The target is an antibiotic biosynthesis monooxygenase family protein from Streptosporangiaceae, and the binder is a 63-residue minibinder.

Target sequence: MSAGEPGVRVLVYHRAPEGEEFEEAYRRAADLLAGTEGLLRHELLHSPGHHELYLLVMDWADRDAFTGWEQALRHAHHPSPLRRYQDRSRPGGHYEIHLLVSPDGNTT

Starting binder sequence: SDEKEIKKAVAILKKYGFPPQYAKNMAAMEARKQGGSIKTFVKALKELVKEIVRLKKEAKAEQ

The predicted pose of the binder on its target:
Amino acid sequence: MSAGEPGVRVLVYHRAPEGEEFEEAYRRAADLLAGTEGLLRHELLHSPGHHELYLLVMDWADRDAFTGWEQALRHAHHPSPLRRYQDRSRPGGHYEIHLLVSPDGNTT
Amino acid sequence: SDEKEIKKAVAILKKYGFPPQYAKNMAAMEARKQGGSIKTFVKALKELVKEIVRLKKEAKAEQ
Repeated sequence: MSAGEPGVRVLVYHRAPEGEEFEEAYRRAADLLAGTEGLLRHELLHSPGHHELYLLVMDWADRDAFTGWEQALRHAHHPSPLRRYQDRSRPGGHYEIHLLVSPDGNTT
Repeated sequence: SDEKEIKKAVAILKKYGFPPQYAKNMAAMEARKQGGSIKTFVKALKELVKEIVRLKKEAKAEQ
């Protein structure tokens, strides 16, 4: 009925020294994401203490929805407008997939 | 008709595993640069589909 808890939460780390340019890139990315099947919501977080750090948070219905979407874009060479700002300095890459952990254990 | 061409494009995108709504949003952004008519949208979408199909076939050949 209502939007339930997301199946997975994806964190995508960005580093962007120019705020106006990055903000425009995010607006374009959001326009492209509109109505994407399996994408429940997205938001952009900005670090007030580190002006170059941005975090894109996406909630997906399940892992396959996200991985299928990511692979399709990568194989078709049509990256998100935010791709060039992704922070590749991280071990393991610029994004992480998280599963929600319930205090009830695995009941949800 | 333009509607028939859009439906065909969506079917092809689904067959090749590309998110149809993402492709339509890309085509809409391109069409807006050219006046935003349904004709420019259909043209942009068809060109995008052709590119996606070519690239997906190239990716499969890598396997």

The site spans two stretches of the target. One has helical R28, D31, L32 and L33, followed by loop residues A34, G35 and T36. The other has helical W69, A72, L73, H75 and A76, followed by loop residues H77, H78 and P79. The binder faces them with its second and third helices and the loop leading into helix 2.

All structures and outcomes here are computed rather than measured, so real binding may differ. Each candidate carries binder mutations made on the current lead, the best design so far, and is compared with it. The starting design is the first lead.

What does F18W+N25W do? F18, in the binder's loop, rests against target A72, L73 and A76, while N25 in helix 2 hydrogen-bonds to the target backbone at D31, L32 and A34. Predicted binding is greatly reduced, and the binder cannot be placed reliably. Tryptophan probably cannot reproduce the small amide's hydrogen bonds, though either mutation could be responsible.

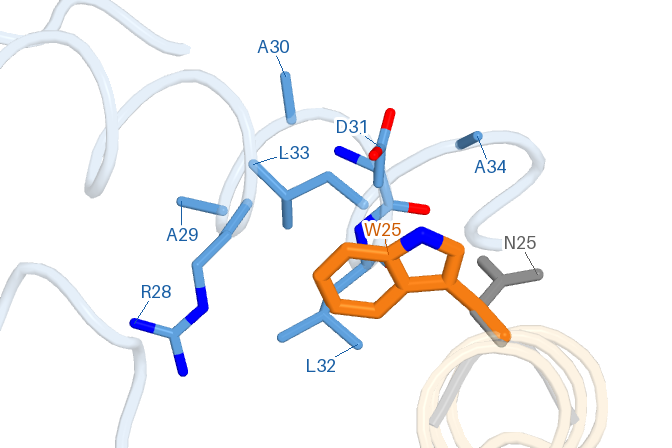
N25W is overlaid on the lead's pose near target D31, L32 and A34, with the old side chain gray, the new one orange and target residues blue. Dashes in these pictures mark polar contacts in a single prediction; the discussion ignores those that don't recur across predictions.

How does Y22A+M26L+E51L fare? In helix 2, Y22 contacts target L32, W69 and L73, and M26 contacts target L32 and H78. E51 in helix 3 only grazes that histidine. The predicted effect is strongly negative, with no dependable binding position. Removing the tyrosine ring may empty a hydrophobic space between the two target stretches.

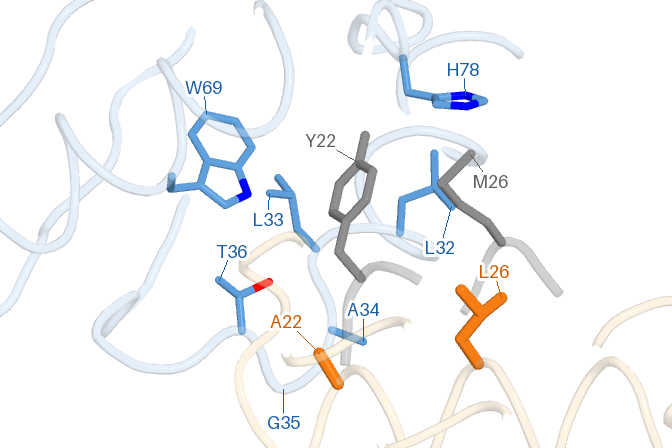
Y22A and M26L are overlaid on the lead's pose near target L32, W69 and H78.

What follows from F18W+Q21F+L55I? Loop residue F18 lies on target A72, L73 and A76, Q21 in helix 2 on target G35, and L55 in helix 3 on target A76. Predicted binding is sharply reduced, and the arrangement of the complex is uncertain. Larger rings may crowd the target surface, but the three effects cannot be separated here.

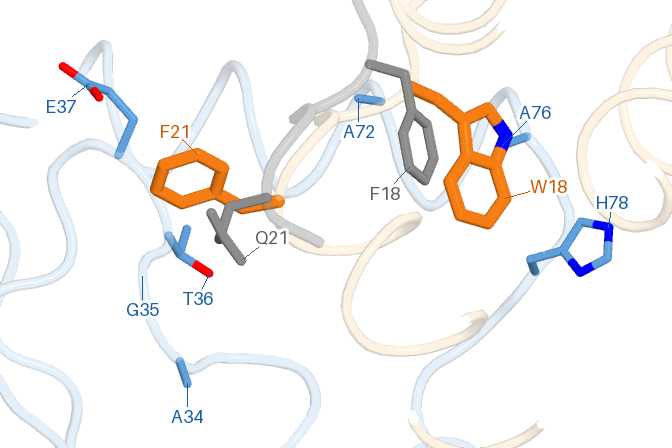
Q21F and F18W appear with target G35, A72 and A76.

How does N25Y+K56N compare with the current lead? N25 bonds to the backbone of target D31, L32 and A34, whereas K56 in helix 3 just brushes target A72 and H75. The predicted effect is negative and large, leaving no trustworthy contacts to inspect. Tyrosine, like tryptophan, lacks asparagine's compact donor and acceptor pair, which makes position 25 the likelier cause.

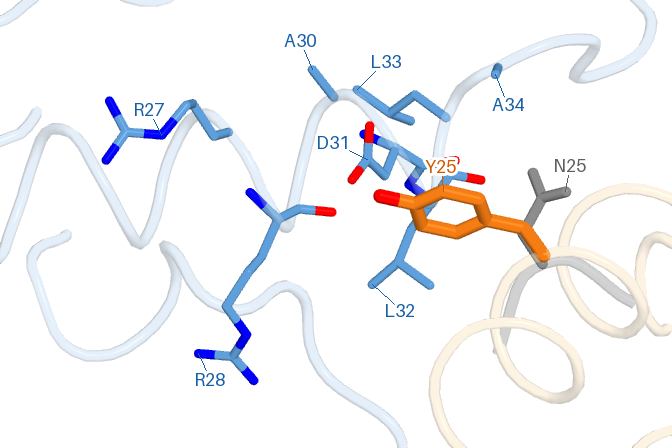
N25Y is overlaid on the lead's pose beside target D31, L32 and A34.

What happens with Y22K+L48R+E51Q? Y22 sits against target L32, W69 and L73. In helix 3, L48 leans on target H78, which E51 scarcely reaches. Predicted binding is much reduced, and no clear docking emerges. Two positive charges replace uncharged packing residues, and burying either could be costly.

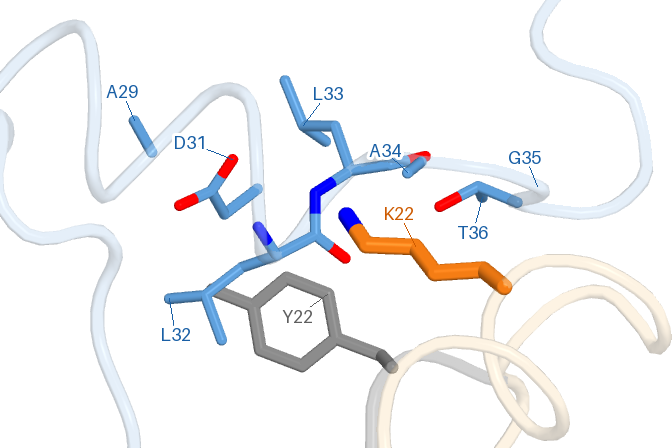
Y22K is overlaid on the lead's pose near target D31, L32 and L33.

What about Y22R+L55M+K56R? Y22 covers target L32, W69 and L73, L55 meets target A76, and K56 skims target A72 and H75. The predicted effect is strongly negative, and the binder's placement is unresolved. Alanine, lysine and arginine at position 22 all accompany large losses, suggesting that this patch prefers an aromatic ring, although none is tested alone.

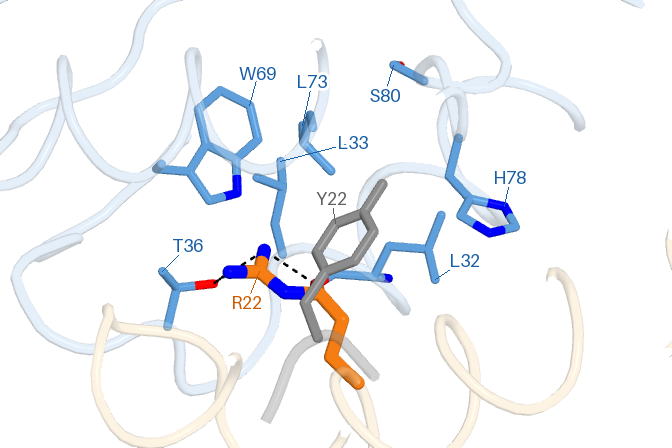
Y22R is shown among target L32, W69, L73 and H78.

What does M26L do by itself, given that this helix 2 methionine touches target L32 and H78? Predicted binding is essentially unchanged, and the mutation is not kept. Leucine reaches the same two residues, apparently as an equivalent hydrophobic filler. This points to Y22A or E51L as the source of the earlier loss with Y22A+M26L+E51L.

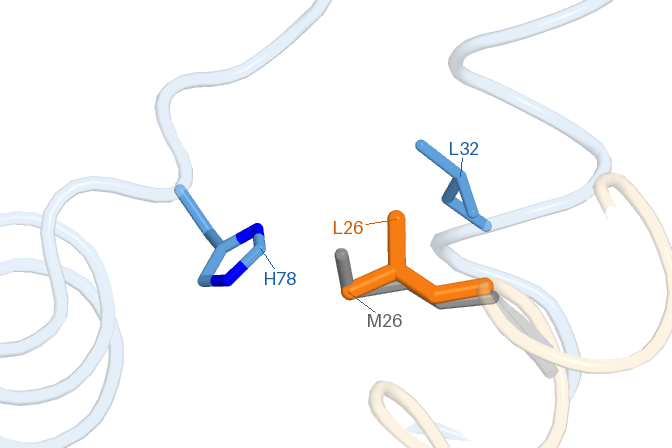
M26L is shown beside target L32 and H78.

How does G17M+M29V affect the design? G17, in the binder's loop, has only a glancing contact with target A72, and M29 in helix 2 lies across target R28 and L32. Predicted binding is greatly reduced, with no reliable geometry for the complex. Valine is shorter than methionine and less suited to a helix, which could explain the loss, but G17M may also contribute.

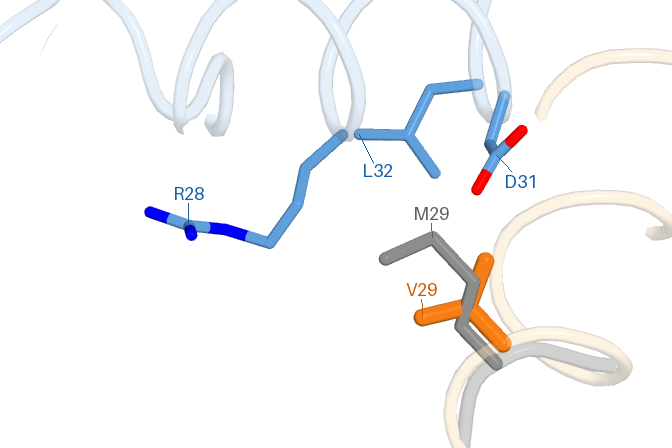
M29V appears with target R28, D31 and L32.

What comes of F18W+P19W+N25W? In the binder's loop, F18 contacts target A72, L73 and A76, and P19 contacts target W69, A72 and L73. N25 bonds to the target backbone at D31, L32 and A34. The predicted effect is heavily negative, and the binder finds no definite position. Because F18W+N25W already gives a large loss, this says little about P19.

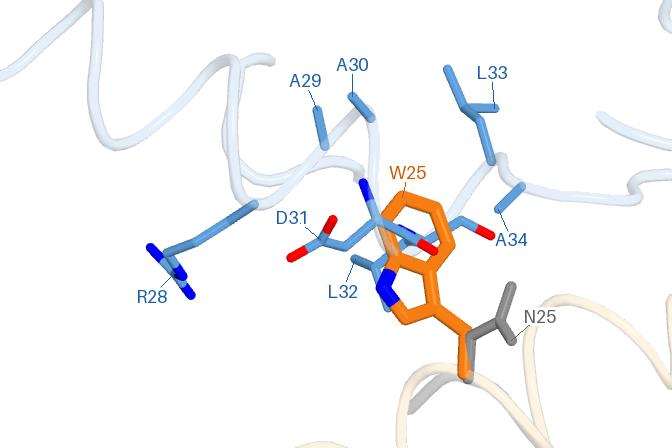
N25W is overlaid on the lead's pose along target residues R28 to A34.

How does F18L+E51R turn out? F18 spans target A72, L73 and A76, while E51 lies at the fringe of target H78. Predicted binding is plainly reduced. L18 keeps only target A76, binder P19 loses target W69, and R51 remains marginal. The smaller leucine seems unable to cover the target helix as the phenyl ring does, though the charge reversal may matter too.

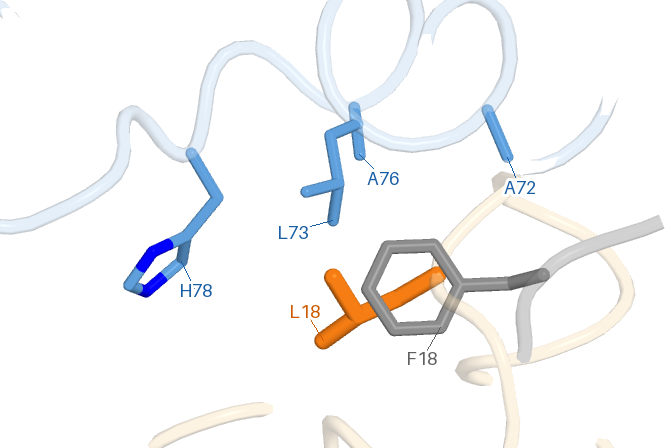
F18L is shown with target A72, L73 and A76.

What is the effect of K56M, at a helix 3 lysine that lightly touches target A72 and H75? Predicted binding is improved, and this candidate becomes the current lead. M56 settles against both residues. An uncharged, flexible side chain can probably lie on the alanine methyl and histidine ring without the cost of pulling a charge out of water.

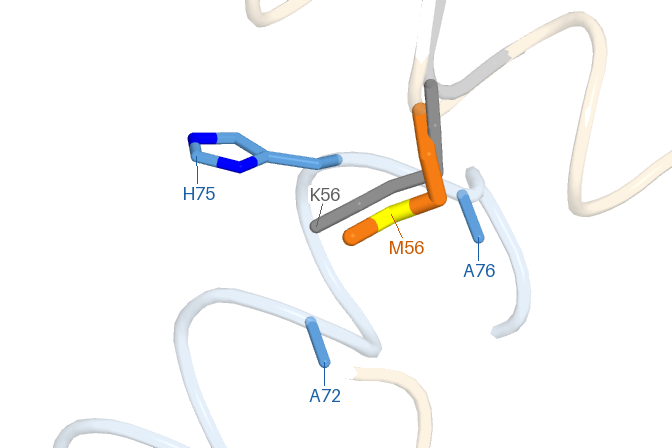
K56M appears beside target A72, H75 and A76.

What does Q21F do alone, where the helix 2 glutamine rests on target G35? The predicted effect is strongly negative, and no convincing complex forms. Glycine offers mostly backbone, which may suit a long, flexible polar side chain better than a rigid hydrophobic ring. This mutation could also account for the loss with F18W+Q21F+L55I.

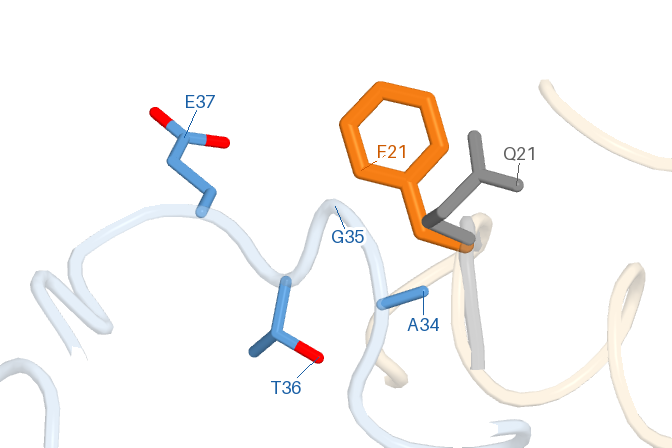
Q21F is overlaid on the lead's pose near target A34, G35, T36 and E37.

How does the design respond to E58A, at a helix 3 glutamate with no lasting target contact? Predicted binding is about unchanged, so the current lead stays. Alanine also stays clear of the target, consistent with a position outside the interface.

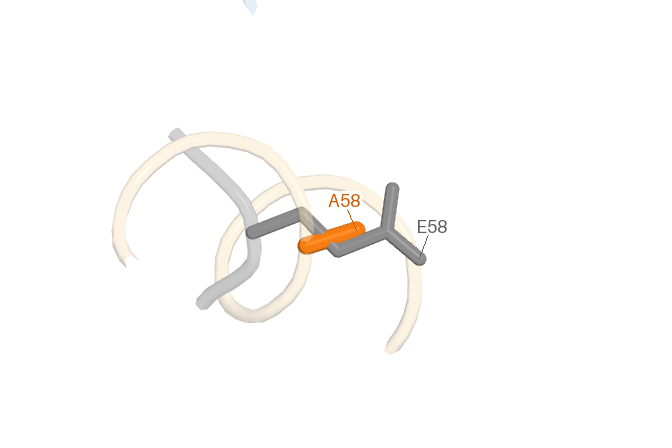
E58A is shown with no target residue near enough to draw.

What results from D2N+M26A+L55N? D2 in helix 1 makes no regular target contact, M26 meets target L32 and H78, and L55 now lies against target A76 and H77. The predicted effect is positive, and all three mutations join K56M in the current lead. N55 keeps the packing and adds a hydrogen bond to the backbone of target A76. A26 hardly reaches its former partners, and N2 remains uninvolved. The new bond is a plausible cause, but no candidate isolates it.

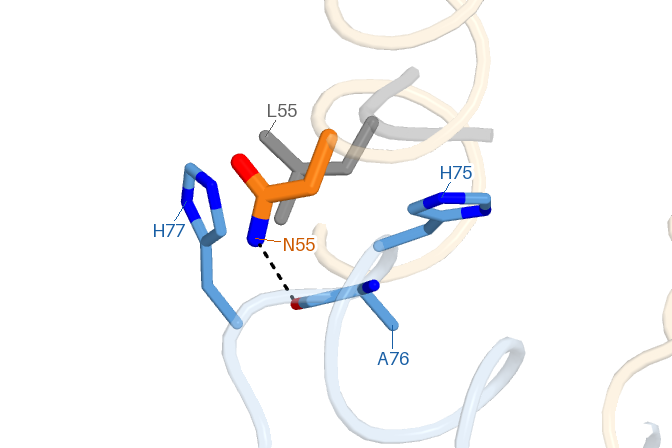
L55N is shown with target H75, A76 and H77.

How does Q21S+M29Q+N55V perform? Q21 touches target G35, M29 covers target R28 and L32, and N55 bonds to target A76 while packing there and on H77. Predicted binding is greatly reduced. V55 keeps the packing without the bond, S21 only skims the target, and binder A59 loses target H75. Q29 stays on target L32 and trades packing on R28 for a bond to its backbone, while binder N25 gains packing on target D31. The losses apparently outweigh these gains.

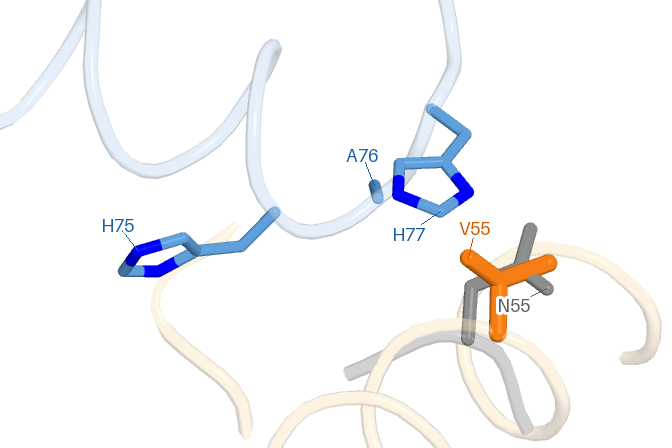
N55V appears next to target H75, A76 and H77.

What does E58A do on the present lead, where E58 still has no consistent target partner? The predicted effect is neutral, and the mutation is left out. A58 gains no contact, again suggesting that this side chain matters little to the interface.

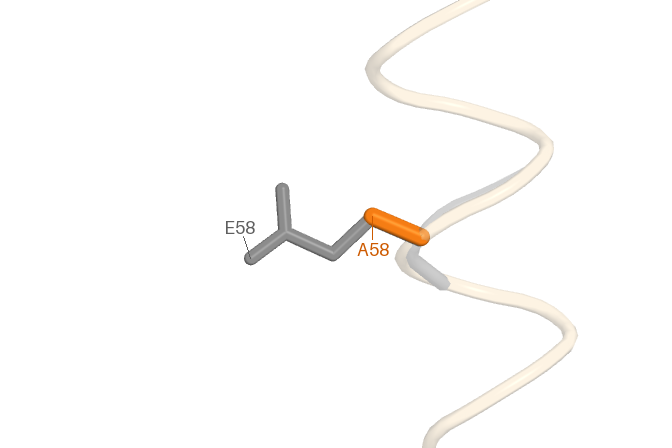
E58A is drawn without target residues, as none lies close enough.

Where does Q21L+I52L+N55L take the design? Q21 meets target G35, I52 in helix 3 contacts target A76, and N55 bonds to that alanine's backbone and touches target H77. Predicted binding is sharply reduced, and the binding position becomes uncertain. Leucine side chains cannot hydrogen-bond, so losing two amides may be the cause, though the altered branching at position 52 could contribute.

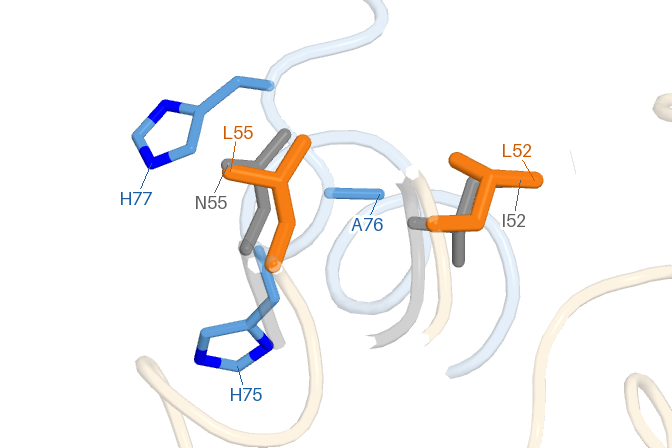
N55L and I52L are shown near target H75, A76 and H77.

What is the outcome of G17P+A44L? Loop residue G17 grazes target A72, and A44 in helix 3 has no stable target contact. Predicted binding is improved, and both mutations enter the current lead. Neither new side chain adds a contact, but binder Y22 gains a hydrogen bond to the backbone of target H78, and M29 gains packing on target D31. Proline may stiffen the loop or leucine may adjust the binder's internal packing, so the benefit is probably indirect.

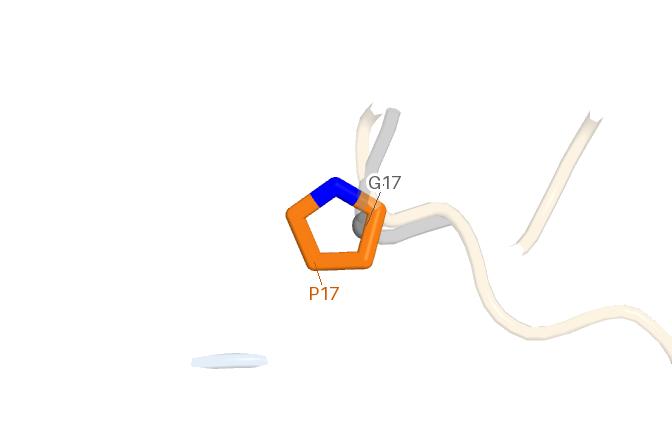
G17P is shown with no target residue within drawing range.

What does A28K+E58A+K60E change? A28 in helix 2, like E58 and K60 in helix 3, has no persistent contact with the target. Predicted binding is roughly unchanged, and the current lead is retained. The new residues also stay off the target. The bond from binder Y22 to target H78 disappears, which suggests that it is not decisive.

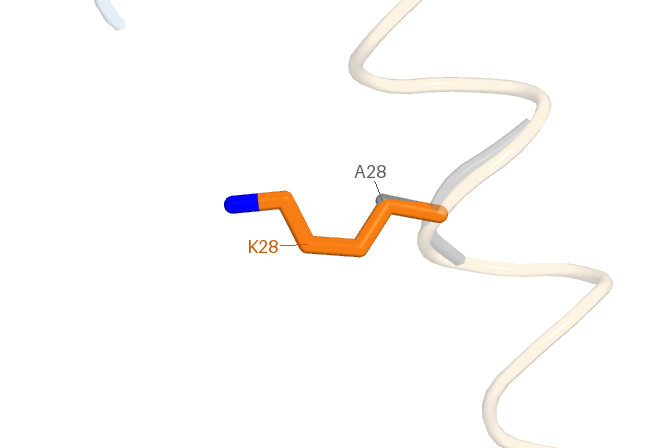
A28K is shown with no target residue close enough to include.

The best design overall carries D2N+G17P+M26A+A44L+L55N+K56M. Its predicted binding is greatly improved over the start, and its interface is modelled with confidence.

Final binder sequence: SNEKEIKKAVAILKKYPFPPQYAKNAAAMEARKQGGSIKTFVKLLKELVKEIVRNMKEAKAEQ

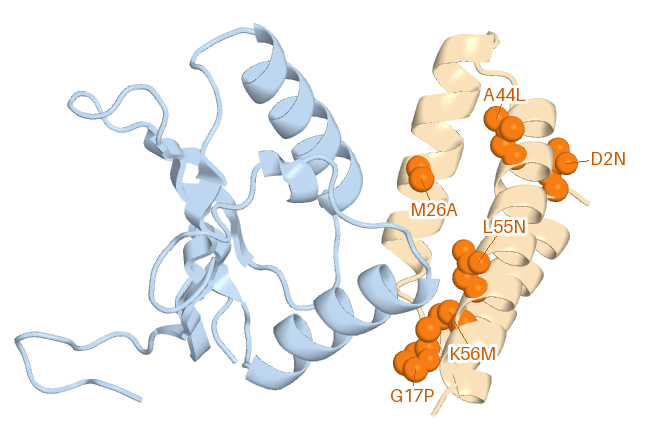
The final complex has the target in pale blue, the binder in pale orange and the side chains that differ from the start as orange spheres.

Against this target, the predictions favor hydrophobic packing combined with small amides that bond to the target backbone. Binder F18, P19 and Y22 cover the patch formed by target L32, W69, A72, L73 and A76, and no candidate replacing them matches its lead. Asparagine suits binder position 25, facing target D31, L32 and A34, and position 55, facing target A76. Methionine at binder position 56, beside target H75, is the only gain shown by a single mutation. The favored design also keeps Q21 on target G35, M29 on target R28, D31 and L32, and nonpolar L48, I52 and A59 on target H78, A76 and H75, respectively.

The predictions argue directly against phenylalanine at binder position 21. Less certainly, because the mutations come in combinations, they disfavor tryptophan or leucine at 18, small or charged residues at 22, bulky rings at 25, valine or glutamine at 29, and trading N55 for a hydrophobic side chain. Binder positions 26, 28, 58 and 60 appear more tolerant and are the safer places to vary.